Target, a GAF domain-containing protein from unclassified Spirochaetota (possibly one domain of it): MSYADFHVALNDIMGQLKSKLGVSNAIIRRLEGDELKTVAHFGFGEEEAHIRIYLGQGVTGRCAKENTIIVINDLDSYKGQYISGIDNARAEICVPMTISGRLVGTFNIESTVKDNFTKEKIELITRMAAMLAPNVASIQSKAGTSLARALANLESRAETGA

Starting binder, a 70-residue minibinder: MSERIERLRIRVPATSENTILQAKGYLGIKLVLAILDSDDEVTSEIRVRRDGDYLDLELTVRTRRRDDDD

Folding the sequences together gives this model.
Amino acid sequence: MSYADFHVALNDIMGQLKSKLGVSNAIIRRLEGDELKTVAHFGFGEEEAHIRIYLGQGVTGRCAKENTIIVINDLDSYKGQYISGIDNARAEICVPMTISGRLVGTFNIESTVKDNFTKEKIELITRMAAMLAPNVASIQSKAGTSLARALANLESRAETGA
Amino acid sequence: MSERIERLRIRVPATSENTILQAKGYLGIKLVLAILDSDDEVTSEIRVRRDGDYLDLELTVRTRRRDDDD
């Protein structure tokens, strides 16, 4: 798969999270103005994936506004505002995605299993959010740019790695 | 203990911050896919070095077996 399709690659990654983390859905949003707009998602209906979320709204909006991880392993007991992605969510994590400390987006994951987000999973999700933040922050280059060409050449070489 | 080390290097023009972000994003995607595809512990490092009008980026991926007898 060419990296010129990085949105497809992001969605593919989101789809693989289910088996690795035992989660039901995930969504990555980019901060654009004061709105968090969907970049990639898995496990959502199309309408739910594009619910408008602004800074300060729900768990996602608070995660972004405060630039801090929020982990809720028991949504039934949670007293704060949250915006459910699915009907049967029992746990949620939201990780701010940053470039040099500057918020560029959010990485939200929900599970139908209470207490699903263990310390190890939180650390792994945090690492993945950091690794993907540049994709969220970047703007697609026009076709034919030197970067697009260099990355296409590299993809053919990277496939020979052991 | 056994450890597999893989390195991926790319060299891109350092024309803009967006170009740098796209290059880092490409390596980040490769790393996340490696983590998701492995049951073993995976650690990594991305090093970035500017060389004039170019950037050299290196992804190092270390896969370590959890139950090794070595």
């Amino acid at each position: 798969m060419s990296y010129a399709d990085f949105h497809v690659a992001l969605n593919d990654i989101m789809g693989q999270l289910k088996s690795k983390l035992g989660v039901s859905n995930a969504i990555i949003r980019r901060l654009e103005g004061d709105e968090l707009k969907t970049v990639a998602h898995f496990g959502f209906g199309e309408e739910e994936a594009h619910i408008r979320i602004y800074l300060g709204q729900g768990v996602t909006g608070r995660c972004a506004k405060e630039n801090t991880i929020i982990v809720i392993n028991d949504l039934d007991s949670y007293k704060g505002q949250y915006i459910s992605g699915i009907d049967n969510a029992r746990a949620e994590i939201c990780v701010p995605m940053t470039i040099s400390g500057r918020l560029v987006g959010t990485f939200n994951i929900e599970s139908t299993v209470k207490d699903n987000f263990t310390k190890e999973k939180i650390e792994l999700i945090t690492r993945m959010a950091a690794m993907l933040a540049p994709n969220v922050a970047s703007i697609q280059s026009k076709a034919g740019t030197s970067l697009a060409r260099a990355l296409a050449n590299l993809e053919s070489r990277a496939e020979t790695g052991a | 203990m056994s450890e597999r080390i893989e390195r991926l290097r790319i060299r891109v023009p350092a024309t803009s911050e967006n170009t740098i972000l796209q290059a880092k994003g490409y390596l980040g995607i490769k790393l996340v896919l490696a983590i998701l595809d492995s049951d073993d512990e995976v650690t990594s490092e991305i090093r970035v070095r500017r060389d004039g009008d170019y950037l050299d980026l290196e992804l190092t991926v270390r896969t370590r077996r959890r139950d090794d007898d070595d």

The site is a largely hydrophobic, helical surface of the target that includes Ile13, Met128, Met131 and Leu132 and continues past Pro134 and Asn135 to Leu147 and Leu151. The binder lays its first helix along this surface, while its first strand reaches target Leu154 and Ala158. All structures and binding effects described here come from computation, and none has been measured in a laboratory.

Each design is compared with the reference, the best design so far, beginning with the starting binder. Substitutions always refer to the binder.

## Design 1: Arg4Met + Val12Lys

Both positions lie in the first strand, where Arg4 has no steady target contact and Val12 rests against target Leu147. Predicted affinity is much lower, and neither change is kept. Neither new side chain engages the target, and binder Asn18 loses its hold on target Ser138 and Ile139. A charged lysine is probably a poor partner for leucine, though Met4 may also contribute.

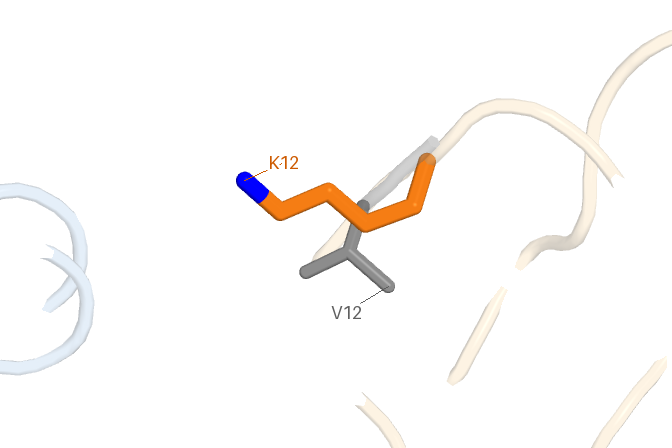
Val12Lys, with the old binder laid onto the new pose and no target residue close enough to draw; in close-ups, old side chains are gray, new ones orange and target residues blue. The close-ups each come from a single predicted structure, whose polar contacts are dashed; only those that persist from model to model count as bonds in the text.

## Design 2: Gln22Glu + Gly25Ala

In the helix, Gln22 hydrogen-bonds to the backbone of target Ile139 and touches Leu147, while the Gly25 backbone bonds to target Asn135. The pair gives lower predicted affinity and is dropped. Ala25 keeps its bond and adds contact with target Phe6 and Pro134, but Glu22 only grazes the surface. Glutamate lacks glutamine's side-chain hydrogen-bond donor, which may explain the lost bond.

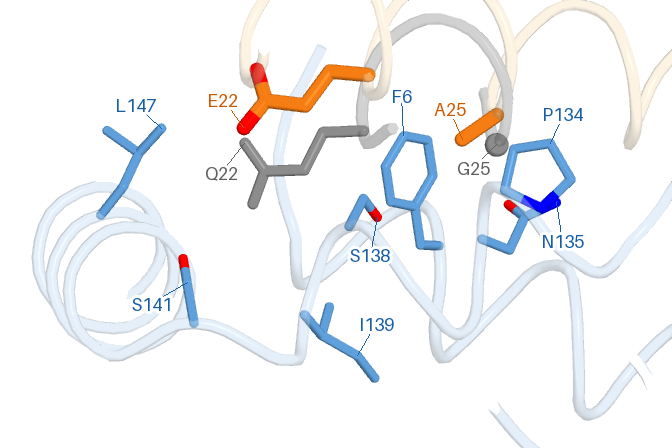
Gln22Glu + Gly25Ala, with target Phe6, Pro134, Asn135, Ile139 and Leu147.

## Design 3: Asn18Glu + Ile29Ala

Asn18, early in the helix, contacts target Ser138 and bonds to the Ile139 backbone. Ile29 sits against target Ala9, Ile13 and Asn135. Predicted affinity is lower, so the reference stands. The binder shifts, and both new residues make only glancing contact. Alanine is probably too small to fill the space that isoleucine occupies, but its effect is not separated from that of Glu18.

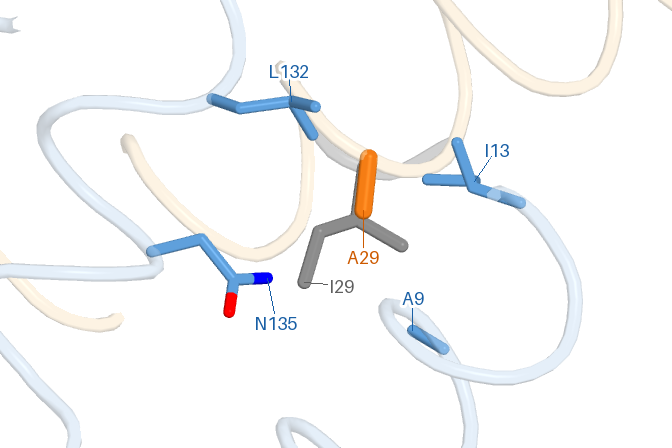
Ile29Ala, with the old binder laid onto the new pose, beside target Ala9, Ile13, Leu132 and Asn135.

## Design 4: Leu21His + Tyr26Leu

On the helix, Leu21 nestles among target Ile99, Pro134, Ala137 and Ser138, and Tyr26 reaches target Tyr3, Leu151 and Glu155. Here predicted affinity is far lower, and the pair is discarded. His21 retains only target Ala137, and Leu26 only Leu151. A polar ring plausibly fits the mostly nonpolar pocket at position 21 less well than leucine.

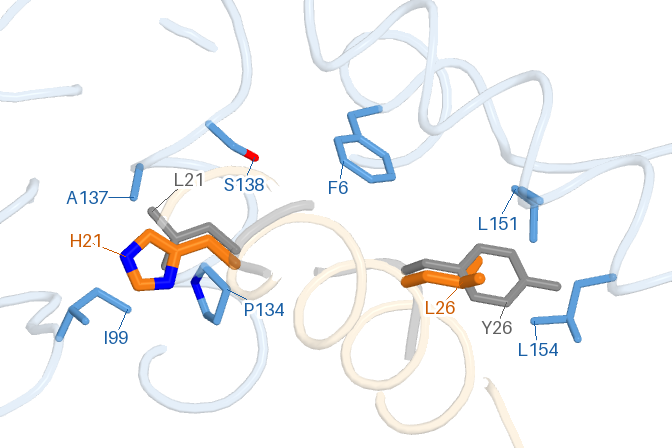
Leu21His + Tyr26Leu, with target Ile99, Pro134, Ala137, Ser138 and Leu151.

## Design 5: Leu8Tyr + Asn18Leu

Leu8, in the first strand, touches target Ala158, and Asn18 bonds to the target Ile139 backbone. Predicted affinity is about the same, and the reference is unchanged. Tyr8 finds no steady partner, and Leu18 keeps only contact with target Ser138. The lost interactions may matter little, or new contact between binder Ile29 and target Phe6 may offset them.

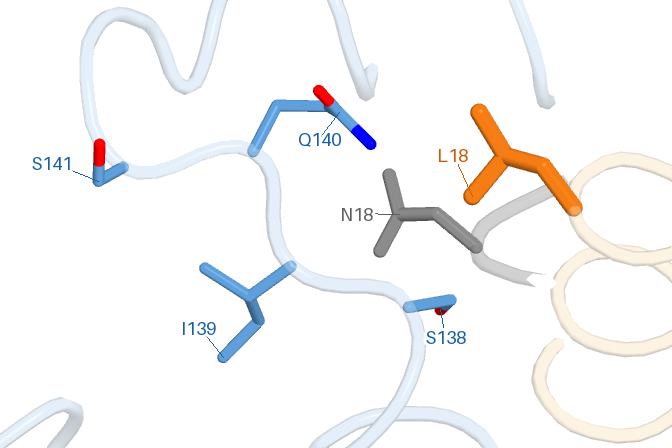
Asn18Leu, with target Ser138, Ile139, Gln140 and Ser141.

## Design 6: Gln22Met + Gly25Gln

These substitutions replace the helix residues that bond to target Ile139 and Asn135, respectively. The result is much lower predicted affinity, and neither is retained. No reliable bound arrangement emerges, so new contacts cannot be assigned. Methionine cannot reproduce glutamine's hydrogen bonding, and a long side chain at position 25 may crowd the target.

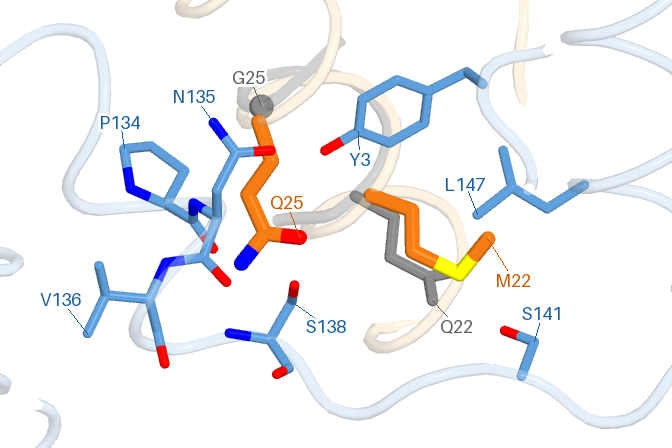
Gln22Met + Gly25Gln, laid onto the earlier design's pose, with target Pro134, Asn135, Ser138 and Leu147.

## Design 7: Tyr26Val + Leu33Tyr

Tyr26 lies against target Tyr3, Leu151 and Glu155, while Leu33, two helical turns along, touches target Ile13. Predicted affinity is higher, and this design becomes the reference. The binder shifts, bringing Val26 against target Phe6 and Leu151. Tyr33 preserves the Ile13 contact and adds a hydrogen bond to target Asp12, and the binder's Ile35 backbone now bonds to target Lys20.

Tyrosine seems suited to this boundary between nonpolar and acidic surface, and the smaller valine may let the helix settle differently. Either or both could account for the gain.

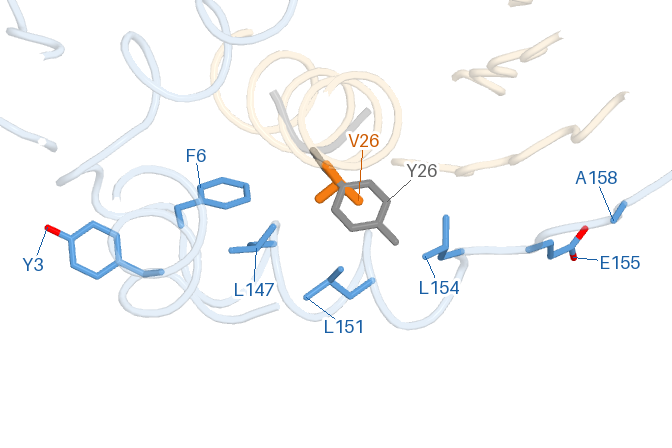
Tyr26Val, with target Tyr3, Phe6, Leu147, Leu151 and Glu155.

## Design 8: Thr19Arg + Val32Ile

In the new reference, helix residue Thr19 has no steady target contact, whereas Val32 sits among target Ile13, Met128, Met131 and Leu132. This combination has lower predicted affinity and is set aside. Ile32 keeps the same neighbors and Arg19 finds none, but the binder moves and its Val42 loses a backbone bond to target Arg127. The extra bulk of isoleucine may displace the helix from an already filled pocket.

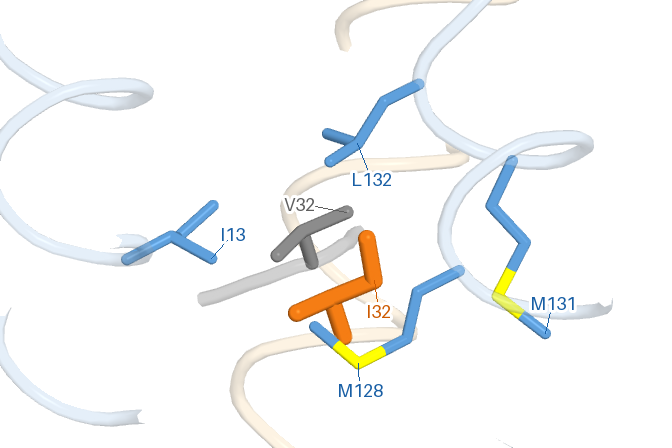
Val32Ile, with target Ile13, Met128, Met131 and Leu132.

## Design 9: Glu3Asp + Arg65Lys

Glu3, in the first strand, pairs backbone to backbone with target Gly161. Arg65 is in a loop with no steady target contact. Predicted affinity is essentially unchanged, and the reference stays. Asp3 keeps the pairing and Lys65 remains unengaged, as expected of substitutions that preserve charge and remove no side-chain contact.

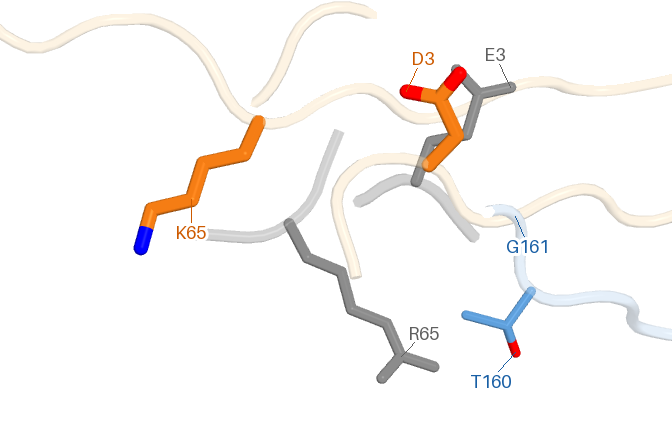
Glu3Asp + Arg65Lys, with target Thr160 and Gly161.

## Design 10: Asn18Gln + Thr19Pro

Asn18 now hydrogen-bonds to target Ser141, and its helix neighbor Thr19 has no steady partner. Predicted affinity is much lower with this pair, which is dropped. Neither new residue holds the target, the binder shifts, and its Ile35 loses the bond to target Lys20. Proline may distort the start of the helix, and the longer glutamine may be poorly placed for Ser141.

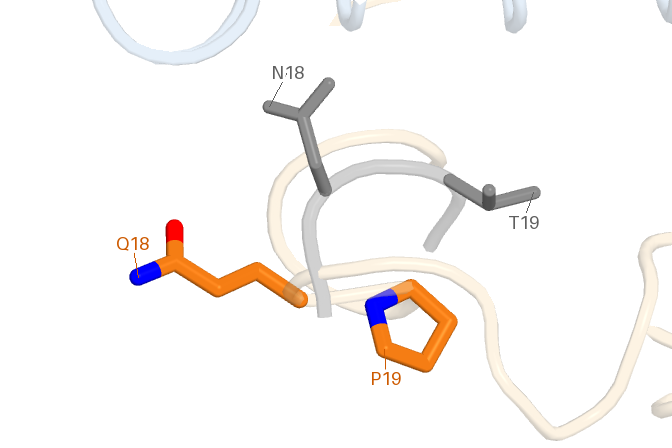
Asn18Gln + Thr19Pro, with the old binder laid onto the new pose and no target residue near enough to draw.

## Design 11: Lys24Phe + Ile35Asp

Lys24, midway along the helix, leans on target Pro134. Near the helix's end, Ile35 contacts target Leu124 and Met131 and bonds through its backbone to Lys20. Far lower predicted affinity leaves the reference in place. The model gives no dependable complex. Burying aspartate's charge against leucine and methionine is a likely cost, although Phe24 cannot be ruled out.

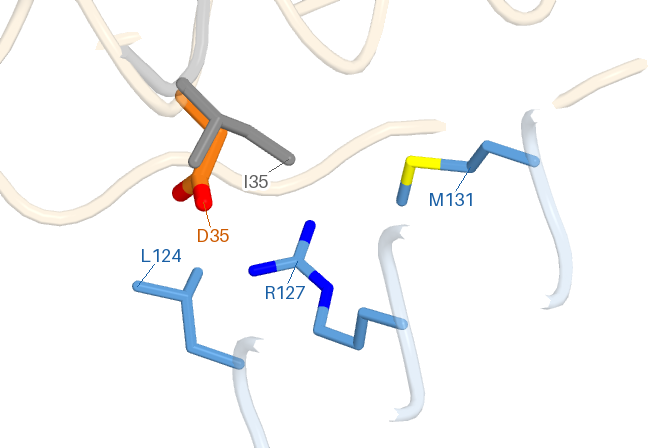
Ile35Asp, laid onto the earlier design's pose, with target Leu124, Arg127 and Met131.

## Design 12: Ser2Tyr + Thr19Tyr

Ser2, at the binder's N-terminus, just brushes target Gly161, and Thr19 lacks a steady contact. Predicted affinity comes out lower, and neither tyrosine is kept. Tyr2 makes no lasting contact and Tyr19 only skims target Leu154. The binder shifts and loses its Ile35 bond to target Lys20, but the local contacts do not explain why.

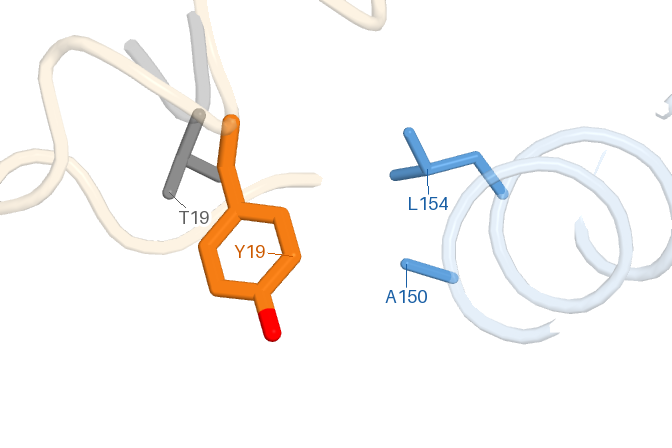
Thr19Tyr, with the old binder laid onto the new pose, beside target Ala150 and Leu154.

## Design 13: Leu8His + Asn18Glu

In the reference, strand residue Leu8 rests on target Leu154 and Ser156, and helix residue Asn18 bonds to target Ser141. Together the substitutions give higher predicted affinity, and both pass into a new reference. His8 hydrogen-bonds to target Ser156, while Glu18 keeps the Ser141 bond and adds contact with Ala143. Binder Leu21 gains target Ala137 and Ser138, though binder Val32 and Ile35 lose Met131.

Polar side chains plausibly suit these serine-bearing edges, but their separate contributions are unknown. Glu18 also appears in design 3, so that loss may reflect Ala29 or the different pose.

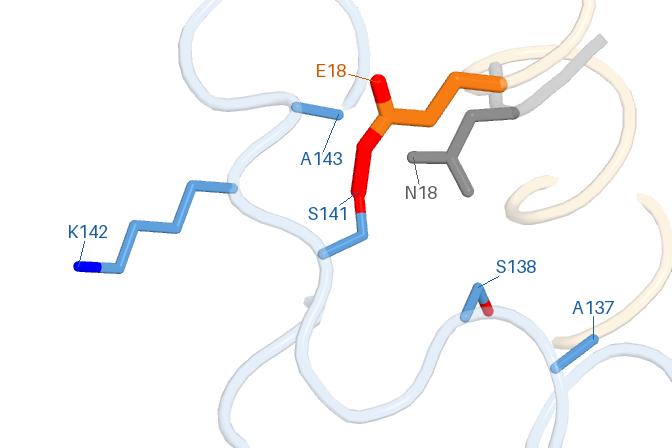
Asn18Glu, with target Ser138, Ser141, Lys142 and Ala143.

## Design 14: Gln22Glu + Glu45Pro

Gln22 now bonds to target Ser141 and touches Ala143 and Leu147. Glu45, in the second strand, has no steady target contact. Predicted affinity is far lower, and the pair is discarded. Glu22 retains only Ala143, and the first strand loses its backbone pairing with target Arg157, Glu159 and Gly161. Pro45 makes no contact but may disrupt the binder's own sheet, while glutamate again seems a poor replacement for Gln22.

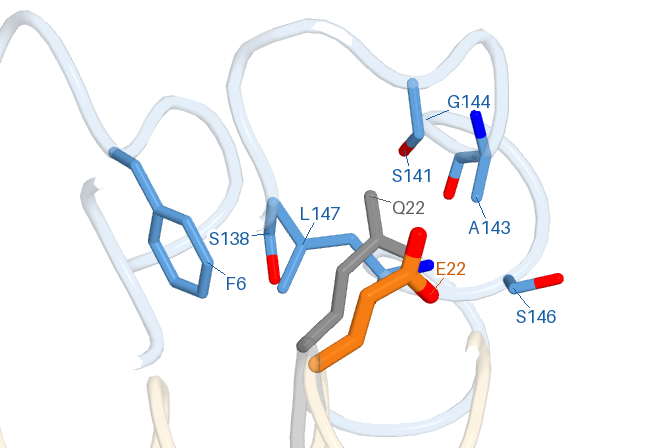
Gln22Glu, with target Ser141, Ala143 and Leu147.

## Design 15: Ile5Leu + Tyr33Phe

Ile5, in the first strand, pairs with the backbone of target Glu159. Tyr33 lies on target Asp12 and Ile13 and hydrogen-bonds to Asp12. The design shows lower predicted affinity and is not kept. Leu5 preserves the pairing and adds side-chain contact with Glu159. Phe33 keeps its neighbors but has no hydroxyl to bond with Asp12, a likely source of the loss.

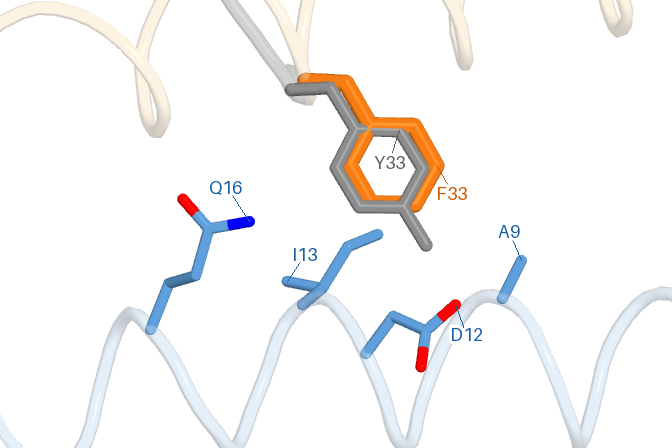
Tyr33Phe, with target Ala9, Asp12, Ile13 and Gln16.

## Design 16: Arg7Leu + Tyr33Phe

Strand residue Arg7 pairs with the target Arg157 backbone and forms a salt bridge with Glu159, while Tyr33 bonds to target Asp12. Predicted affinity is lower, and the reference holds. Leu7 keeps the pairing but gives up the salt bridge, and Phe33 touches target Gln16 but loses the Asp12 bond. Both Phe33 designs point toward a useful hydroxyl, although neither tests it alone.

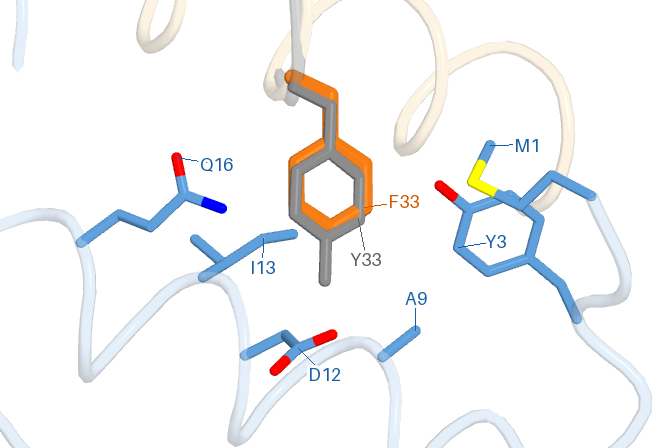
Tyr33Phe, with target Asp12, Ile13 and Gln16 among the surrounding residues.

## Design 17: Arg4Met + Gly25Lys

Arg4 only grazes the target strand from Ala158 to Thr160, and the Gly25 backbone bonds to target Asn135. With these changes predicted affinity is much lower, so neither is retained. Lys25 keeps that bond, touches target Phe6 and Pro134, and bonds to Ser138, but binder Leu21 loses target Ala137 and Ser138. Lysine may wedge the helix away from the surface. Met4 hardly contacts the target, yet it also appears in design 1 and could share responsibility.

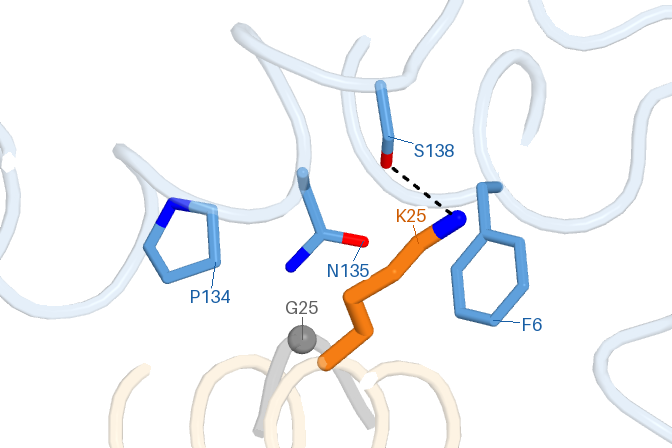
Gly25Lys, with target Phe6, Pro134, Asn135 and Ser138.

## Design 18: Val26Ile + Arg65Asn

Helix residue Val26 contacts target Phe6 and Leu151, and loop residue Arg65 has no steady partner. Predicted affinity stays about level, and the reference is retained. Ile26 additionally reaches target Leu147, while Asn65 remains unengaged. Position 26 appears to have room for a slightly larger branched side chain, without evident benefit.

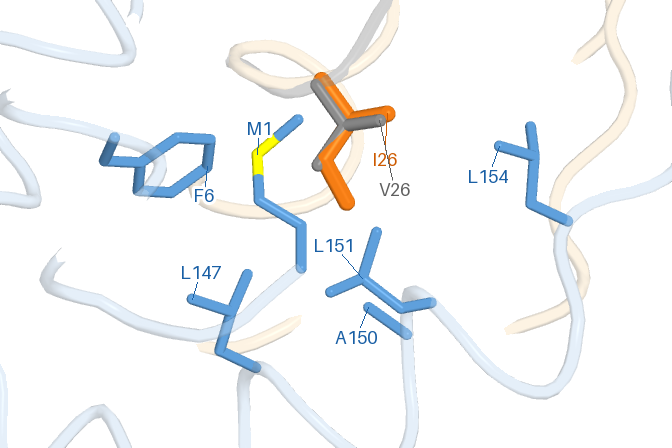
Val26Ile, with target Phe6, Leu147 and Leu151.

## What the target favors

The best design overall is design 13, which carries Leu8His + Asn18Glu + Tyr26Val + Leu33Tyr. Its predicted affinity is higher than the starting binder's, and its interface is modelled with confidence.

Final sequence: MSERIERHRIRVPATSEETILQAKGVLGIKLVYAILDSDDEVTSEIRVRRDGDYLDLELTVRTRRRDDDD

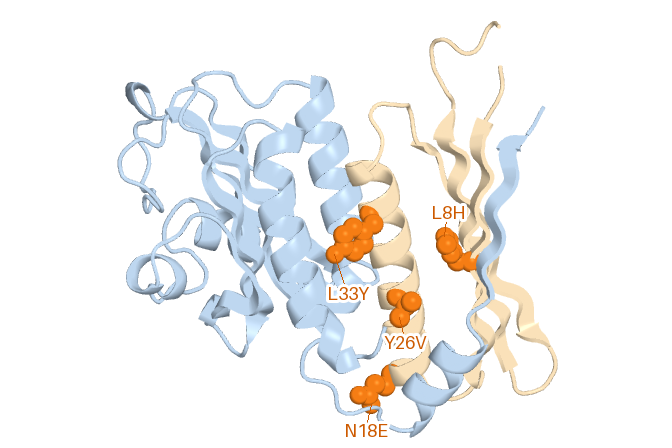
The whole final complex, with the target pale blue, the binder pale orange and side chains that differ from the start as orange spheres.

The predictions favor a helix with a closely fitted nonpolar face. Binder Leu21 sits by target Ile99 and Pro134, Val26 (or isoleucine) by Phe6 and Leu151, and Ile29 by Ala9. Further along, binder Val32 meets target Ile13, Met128 and Leu132, Ile35 meets Leu124, and Leu36 meets Ile13. Glycine is favored at position 25, where the helix approaches target Asn135, since every design with a larger residue there has lower predicted affinity.

Around that face, the models favor specific polar partners: binder Tyr33 for target Asp12, Glu18 and Gln22 for Ser141, His8 for Ser156, and Arg7 for Glu159. Binder residues 3, 5, 7 and 9 pair through their backbones with the target strand from Glu155 to Gly161, so this segment should remain a strand.

The predictions argue against polar or charged side chains at binder positions 21 and 35, shrinking Ile29, enlarging Val32, making position 22 acidic, removing the Tyr33 hydroxyl, and placing proline at 19 or 45. Designs with a bulky residue at 19 or methionine at 4 also fare worse, for less clear reasons. Because every substitution is tested in a pair, each of these preferences remains an inference.